How does a nanobody hold a surface where charged and oily side chains lie side by side? Burying hydrocarbon is favorable, but taking water away from a charge is costly unless a partner replaces it. The site here, on segregation and condensation protein B from Corynebacterium, mixes glutamates with nonpolar residues and so poses both problems at once.

Target sequence: MEPVSLLRSRLESLLLVADEPTSAEDFARLVDAPVAEVSATLTEIATEFSDRGMGFELREHQGGWRLYTRRQNSETVEAKVLDGAQSRLSRAALETLAVIAYRQPVTRSQVAAVRGVNCDGVMRTLTLRGLIAEVGVTGEIGGAHLYATTELFLEQLGIDSLDALPDLAPLLPEVDQIDIG

Starting nanobody: QVQLQESGGGLVQPGGSLRLSCAASGRTSSSGTMGWFRQAPGKGREFVASISGFFGTTDYTDSVKGRFTISRDNAKNTMYLQMNNLKPEDTATYYCARSNLLIPVTKEELYDHWGQGTQVTVSS

Computed backbone of the complex, before any changes:
Amino acid sequence: MEPVSLLRSRLESLLLVADEPTSAEDFARLVDAPVAEVSATLTEIATEFSDRGMGFELREHQGGWRLYTRRQNSETVEAKVLDGAQSRLSRAALETLAVIAYRQPVTRSQVAAVRGVNCDGVMRTLTLRGLIAEVGVTGEIGGAHLYATTELFLEQLGIDSLDALPDLAPLLPEVDQIDIG
Amino acid sequence: QVQLQESGGGLVQPGGSLRLSCAASGRTSSSGTMGWFRQAPGKGREFVASISGFFGTTDYTDSVKGRFTISRDNAKNTMYLQMNNLKPEDTATYYCARSNLLIPVTKEELYDHWGQGTQVTVSS
């Protein structure tokens, strides 16, 4: 395998650590090289990444160059991002999750009625995180989807027994107070 | 990975009893739902019984109610199916299955881990 040029090697390192799109002029200053050579090398990198099916894409937009993951691998990347970046739950998510845990199996509208607010976005997030899942539909034609909690719900909240479920009760509105406007 | 191993199948006379076991290994969680399904020759796989590990709640298909009892030993991560008053129509390969859901479910697509099956034959 033939080595890449020193210029290319330096540009690849800068692309890896850059937080924002960077111009060929800025790269040229950083590596002390002519702008034309830097621009040609960036184009060569972008072409090679694409042609060889590498896990990276190098893109230029309005004069700024930036490294991205290969779009064909987006499902792999999304799996890692969801696995690592969503370890904490917002208060709204915790309150919604508590309603589901105590009332499951439940519909979105039943959850909304208990919480007094629309929960569609939060329930989508909880579903994507694997904390709840669809378990059926109500028995009528056009029936609403039913949701229930998963084992990950217990792990995320540190719940290891039924005795720990009362720890969620402060997150629920009182049933006799739901109608207070 | 979760690994499921059934045992306890065999040949039994009508009216007899068997106890099936399903040992789970791999993931250490005992909170999910486990279930039994069965497949008779020439038929699709059908739900028999399920039990939630966390809540301990159960569900049964109508044809086995009163005759079969599902139970679970969470410390051993093992599920059991006590089958009494067995009938020839109970003849099938019995599969244990596991779901990450905390309530009993009956749909086979909601179970994501399956054992290899154990044969139960009820004949005179």
């Amino acid at each position: 395998m033939e080595p890449v040029s020193l210029l290319r090697s330096r540009l690849e390192s800068l692309l890896l650590v850059a937080d924002e799109p960077t111009s060929a002029e800025d790269f040229a200053r950083l590596v002390d090289a002519p702008v034309a050579e830097v621009s040609a090398t960036l184009t060569e990198i972008a072409t090679e990444f694409s042609d060889r099916g590498m896990g990276f894409e190098l893109r230029e937009h309005q004069g700024g160059w930036r490294l991205y993951t290969r779009r064909q691998n987006s499902e792999t990347v999304e799996a890692k991002v969801l696995d690592g970046a969503q370890s904490r739950l917002s208060r709204a998510a915790l309150e919604t999750l508590a309603v589901i845990a105590y009332r499951q199996p439940v519909t979105r509208s039943q959850v909304a009625a208990v919480r007094g607010v629309n929960c569609d976005g939060v329930m989508r997030t909880l579903t994507l995180r694997g904390l709840i899942a669809e378990v059926g539909v109500t028995g009528e034609i056009g029936g609403a989807h039913l949701y229930a909690t998963t084992e990950l719900f217990l792990e995320q909240l540190g719940i290891d027994s039924l005795d720990a479920l009362p720890d969620l009760a402060p997150l629920l509105p009182e049933v006799d107070q739901i109608d207070i406007g | 990975q979760v690994q499921l191993q059934e045992s306890g199948g065999g040949l039994v006379q009508p009216g007899g009893s068997l106890r099936l076991s399903c040992a789970a290994s791999g993931r250490t969680s005992s909170s999910g739902t486990m279930g039994w399904f069965r497949q008779a020759p020439g038929k699709g796989r059908e739900f028999v019984a399920s039990i939630s590990g966390f809540f301990g709640t159960t569900d049964y298909t109508d044809s086995v109610k009163g005759r079969f009892t599902i139970s679970r030993d969470n410390a051993k991560n093992t599920m059991y199916l006590q089958m009494n008053n067995l009938k020839p129509e109970d003849t099938a390969t019995y599969y244990c299955a596991r779901s990450n859901l905390l309530i009993p479910v009956t749909k086979e697509e909601l179970y994501d881990h399956w054992g290899q099956g154990t044969q139960v034959t009820v004949s005179s």

All structures and outcomes below are computed, and none has been measured. Numbering runs sequentially along each chain, not by an antibody scheme. Each mutant is built on the best design so far, called the template, and compared with it.

The first mutant swaps F to K at position 54, in CDR2. This form of the binder is predicted to grip the target less tightly. The binder's F54 rests against target L154, I159, S161, L162 and L165, a mostly oily patch, whereas the lysine version cannot be placed reliably on the target. A charged amine probably finds little there to replace its water.

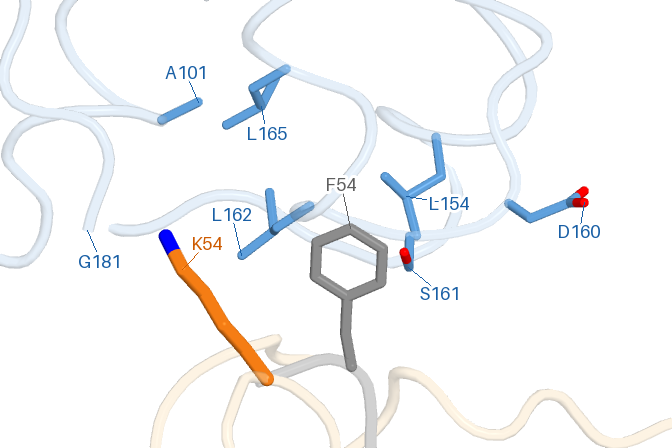
F to K at binder position 54 near target L154, S161, L162 and L165, with the old side chain gray, the new one orange and target residues blue. The close-ups each come from a single predicted structure, whose polar contacts are dashed; the description keeps to bonds found in a majority of the models.

Next comes G to K at position 32, in CDR1. Predicted affinity is severely compromised. The binder's G32 hydrogen-bonds through its backbone to target E151, and the mutant has no dependable bound arrangement. Lysine might seem a natural partner for glutamate, but this close approach may need glycine's small size or backbone freedom.

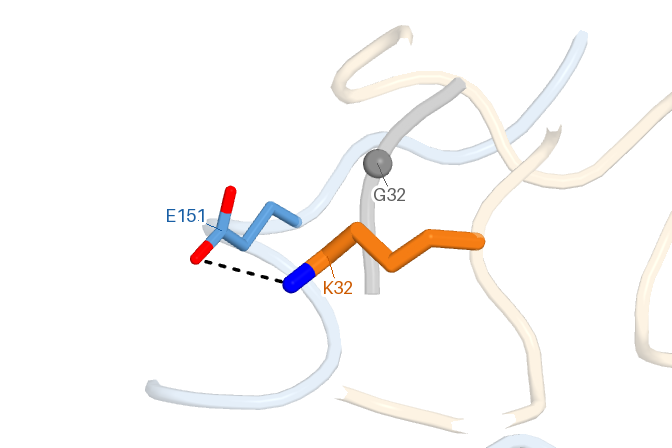
G to K at binder position 32, beside target E151.

Two swaps now come together: S to V at position 31 in CDR1, and R to D at position 98 in CDR3. The variant is expected to bind far more weakly than the template. The binder's S31 only grazes target E151 and L154, while its R98 forms a salt bridge with E151. No clear complex emerges for the mutant. Aspartate would turn that attraction into repulsion, though the valine may share the blame.

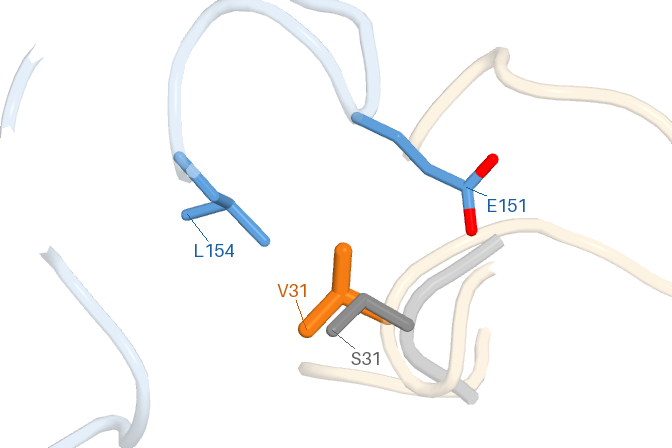
S to V at binder position 31, overlaid on the earlier complex near target E151 and L154.

With R to K at position 27 in CDR1 and F to M at position 54, the modelled grip is looser. The binder's R27 merely brushes target E155, whereas F54 is well seated, and the mutant's placement is uncertain. Methionine is oily but flexible and may be a poor substitute for a flat ring, although the swaps cannot be judged separately.

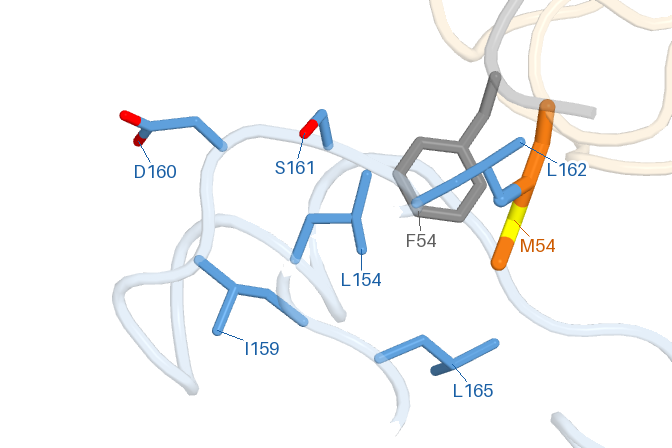
F to M at binder position 54, among target L154, I159, L162 and L165.

For G to H at position 32 with L to H at position 102, in CDR3, computed affinity falls sharply. The binder's L102 pairs its backbone with that of target T149 and nestles against T149, T150, E151, F153 and L154. The mutant finds no convincing fit. One histidine brings polarity to a leucine's seat and the other adds bulk where glycine had none, so either could be responsible.

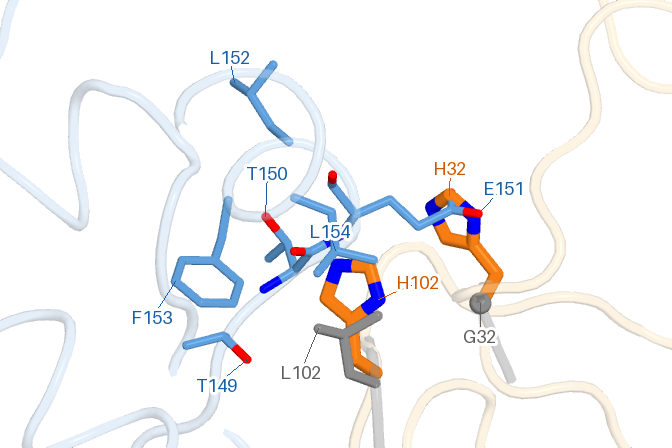
L to H at binder position 102 and G to H at position 32, overlaid on the earlier complex near target T149, E151, F153 and L154.

Combining F to Y at position 54 with L to Y at position 101, in CDR3, is expected to give much weaker binding. In the template, F54 occupies its oily patch and L101 leans on target V135. The double tyrosine mutant has no trustworthy docking geometry. Both swaps bring a hydroxyl to a nonpolar contact, a plausible cost at either place.

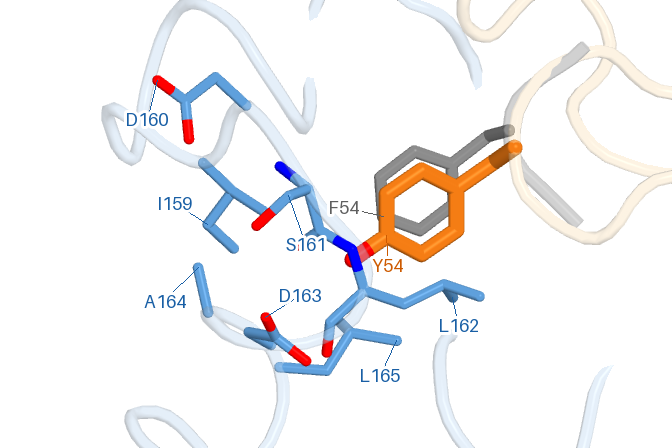
F to Y at binder position 54, overlaid on the earlier complex near target I159, S161, L162 and L165.

The next mutant carries N to R at position 100 and K to R at position 107, both in CDR3. It is predicted to hold the target more tightly, and becomes the template. Like the asparagine, the binder's R100 touches target T150 and makes a backbone-to-backbone hydrogen bond with E151. It gives up packing against E151 but adds a hydrogen bond to the backbone of G130. Binder residue 107 stays peripheral, skimming target G136 and now V135. The contacts point to the longer reach of R100, but neither swap is tested alone.

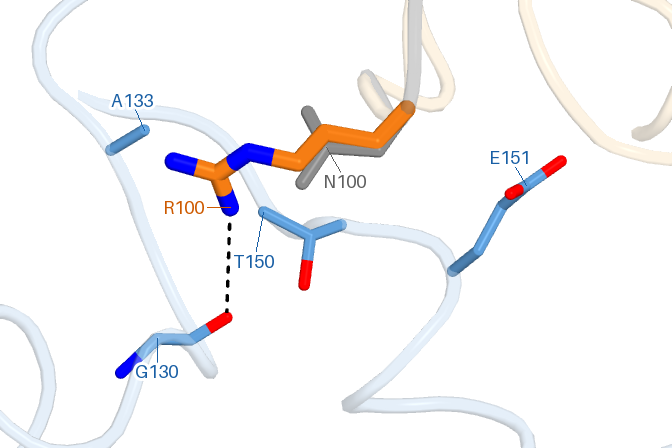
N to R at binder position 100, with target G130, T150 and E151.

For R to D at position 100, predicted affinity is badly compromised. The arginine's links to target G130, T150 and E151 give way to an unresolved binding mode. Aspartate is short, cannot donate the same side-chain hydrogen bond, and puts negative charge near E151. Since the similarly sized asparagine does dock, charge is the likelier problem.

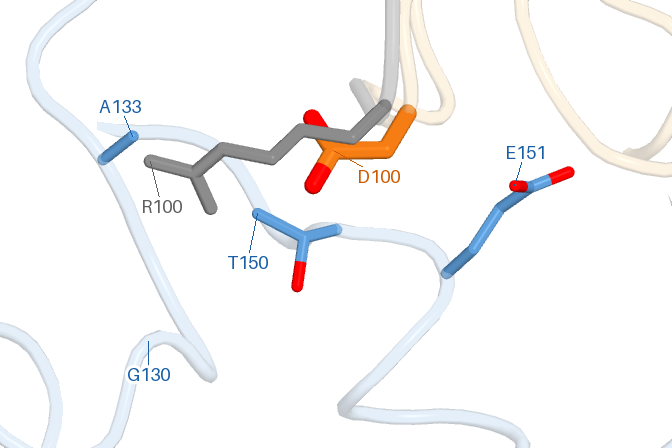
R to D at binder position 100, with target G130, T150 and E151.

A variant with S to R at position 29, in CDR1, and R to K at position 98 is predicted to bind more strongly, and both swaps are kept in the template. The binder's S29 hydrogen-bonds to target E151. R29 instead lies along E151 and E155 and forms a salt bridge with E155, while the binder's S31 picks up a hydrogen bond to E151. K98 preserves the salt bridge to E151. The pair probably benefits from engaging another glutamate while keeping E151 satisfied.

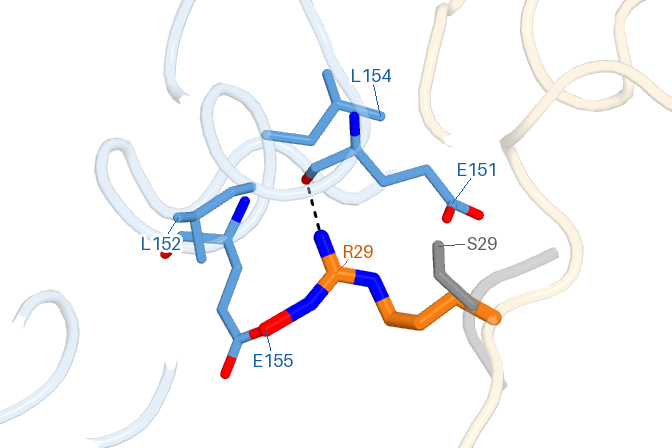
S to R at binder position 29 near target E151 and E155, with the old binder overlaid on the new complex.

Swapping L to F at position 101 loosens the predicted grip. In the current template, L101 contacts target V135 and A148. The phenylalanine keeps these and reaches A133 and T150 too, but the binder's V105 loses its contact with V135. The ring may disturb the packing of its own loop, so touching more of the target need not mean fitting better.

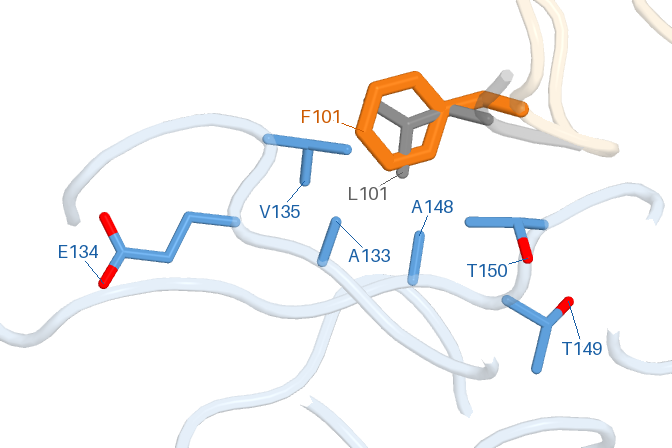
L to F at binder position 101, against target A133, V135, A148 and T150.

Now F to Y at position 54 is tried alone, and computed affinity drops steeply. The phenylalanine contacts target L154, I159, S161 and L162. Tyrosine hydrogen-bonds to the backbone of S161 but keeps only L154 as a packing partner. The binder's F55 also loses target L162, and its L102 loses F153. Accommodating the hydroxyl seems to cost more nonpolar contact than the new bond repays.

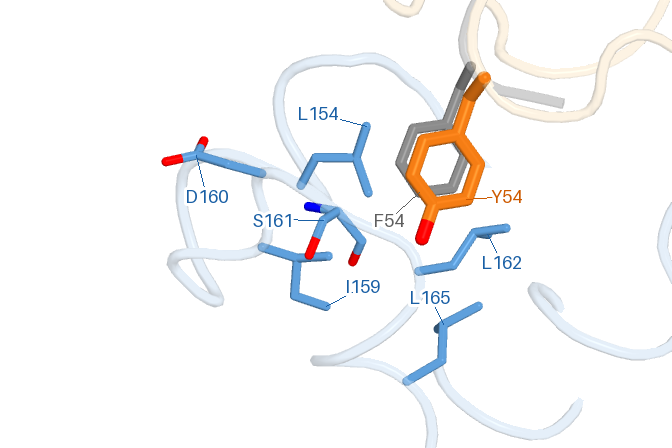
F to Y at binder position 54, among target L154, I159, S161 and L162.

The mutant with V to I at position 105 and E to D at position 109, both in CDR3, is expected to bind far more weakly. The binder's V105 sits against target V135, its E109 has no lasting contact, and the mutant cannot be docked with confidence. The contacts do not explain so large a loss from such conservative swaps.

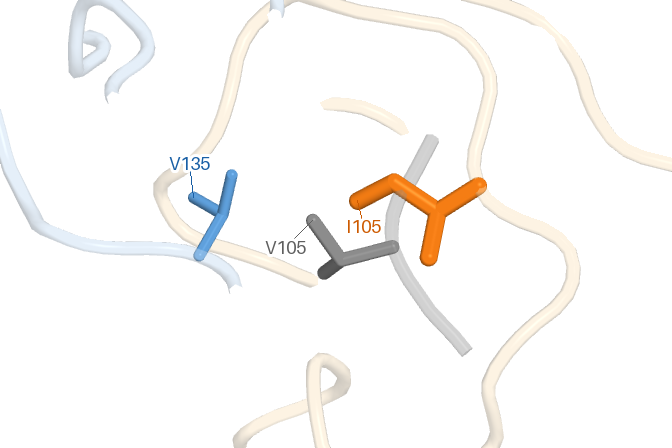
V to I at binder position 105, beside target V135.

With F to A at position 54 and S to K at position 99, in CDR3, the modelled hold is much looser, and no well-defined complex forms. Alanine removes the ring that covers target L154, I159 and L162, while lysine adds bulk and charge where serine only skims E151. An unfilled oily patch would fit the other results at position 54, but the lysine may contribute.

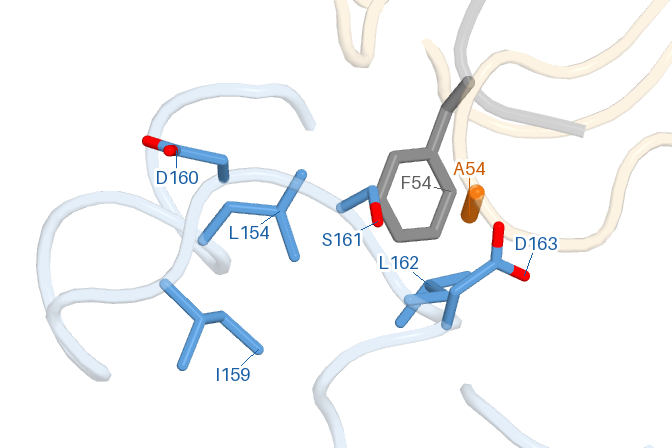
F to A at binder position 54, near target L154, I159 and L162.

For R to K at position 29 with Y to F at position 111, in CDR3, predicted affinity is greatly reduced. The binder's K29 still touches target E151 and E155 and keeps the salt bridge to E155. Neither residue at 111 makes steady contact with the target. Elsewhere, the binder's S31 loses its hydrogen bond to E151 and L102 parts from F153. These indirect changes suggest a shift in the loops, without showing which swap causes it.

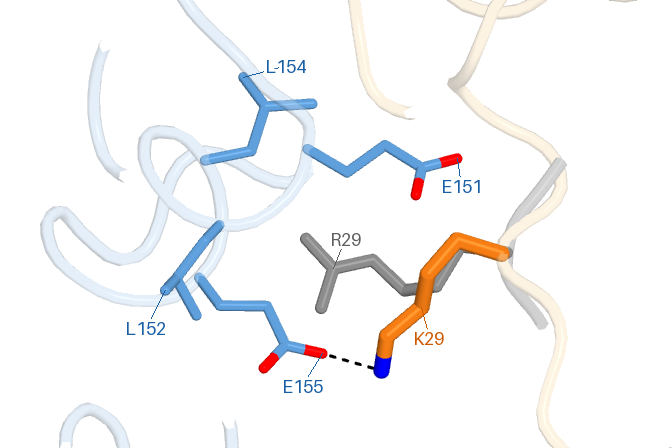
R to K at binder position 29, with target E151 and E155.

The variant with L to I at position 101 is expected to bind more strongly, and it takes over as the template. Leucine contacts target V135 and A148, while isoleucine contacts only V135, so the contacts alone do not account for the gain. A compact side chain branched near the backbone may suit this loop, which would also fit the poorer showing of the aromatic residues here.

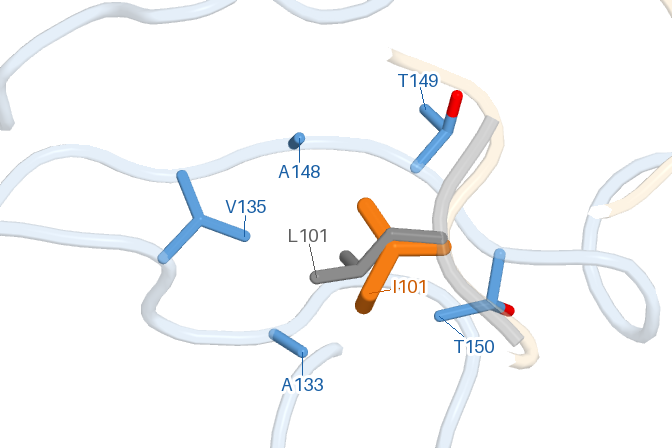
L to I at binder position 101, near target V135 and A148.

Another mutant pairs R to Q at position 29 with I to T at position 103, in CDR3. The predicted grip is weaker. In this template, the binder's R29 forms salt bridges with both target E78 and E155, whereas neutral glutamine only rests on E151. The binder's I103 lies against target Q104, P105 and A148, and the smaller, polar threonine retains just Q104. The binder's S31 also loses its bond to E151, and F55 leaves L165. Lost charge pairing and lost packing may both matter.

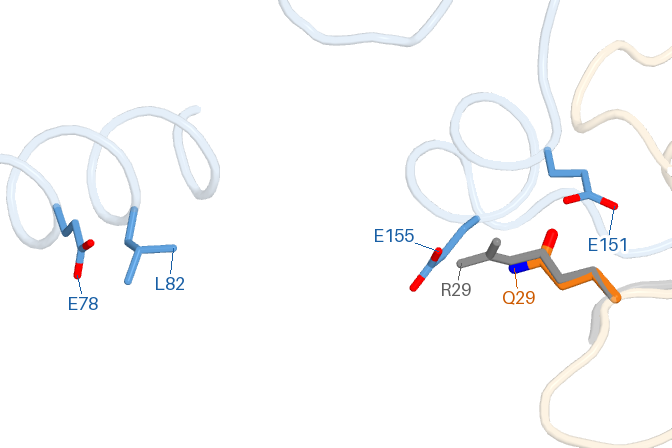
R to Q at binder position 29, with target E78, E151 and E155.

The best design overall therefore carries R29, K98, R100, I101 and R107, and is predicted to bind far better than the starting nanobody, with a confidently modelled interface.

Final nanobody: QVQLQESGGGLVQPGGSLRLSCAASGRTRSSGTMGWFRQAPGKGREFVASISGFFGTTDYTDSVKGRFTISRDNAKNTMYLQMNNLKPEDTATYYCAKSRILIPVTREELYDHWGQGTQVTVSS

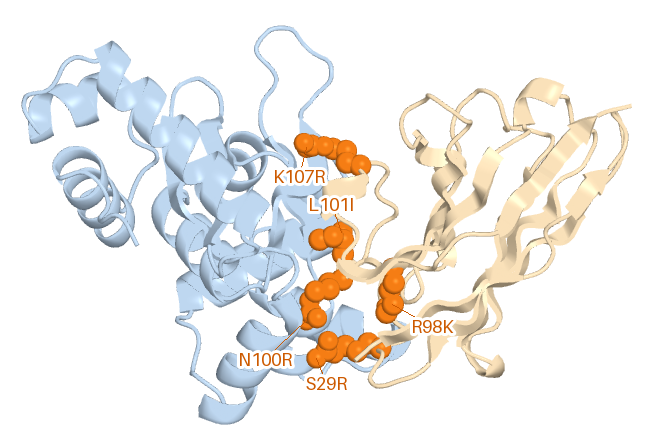
The whole final complex, with the target pale blue, the binder pale orange and side chains that differ from the start as orange spheres.

For the target's glutamates, the predictions favor well-placed positive charges and hydrogen bond donors. Target E151 is the hub, engaged by the binder's S31, the backbones of G32 and R100, and a salt bridge from K98. The binder's R29 pairs with E155 and E78, and in the final model R100 also reaches E78.

For the nonpolar surfaces, they favor a close fit. Binder F54 and F55 cover the patch around target L162, L102 rests on L154 while pairing its backbone with T149, and I103 meets Q104, P105 and A148. Aliphatic side chains at binder positions 101, 105 and 110 gather around target V135, with isoleucine preferred at 101.

They argue against negative charge at binder position 100 and probably 98, a large side chain at 32, an aromatic ring at 101, and replacing the phenylalanine at 54, even with tyrosine. An added contact or hydrogen bond appears worth having only when the surrounding packing survives.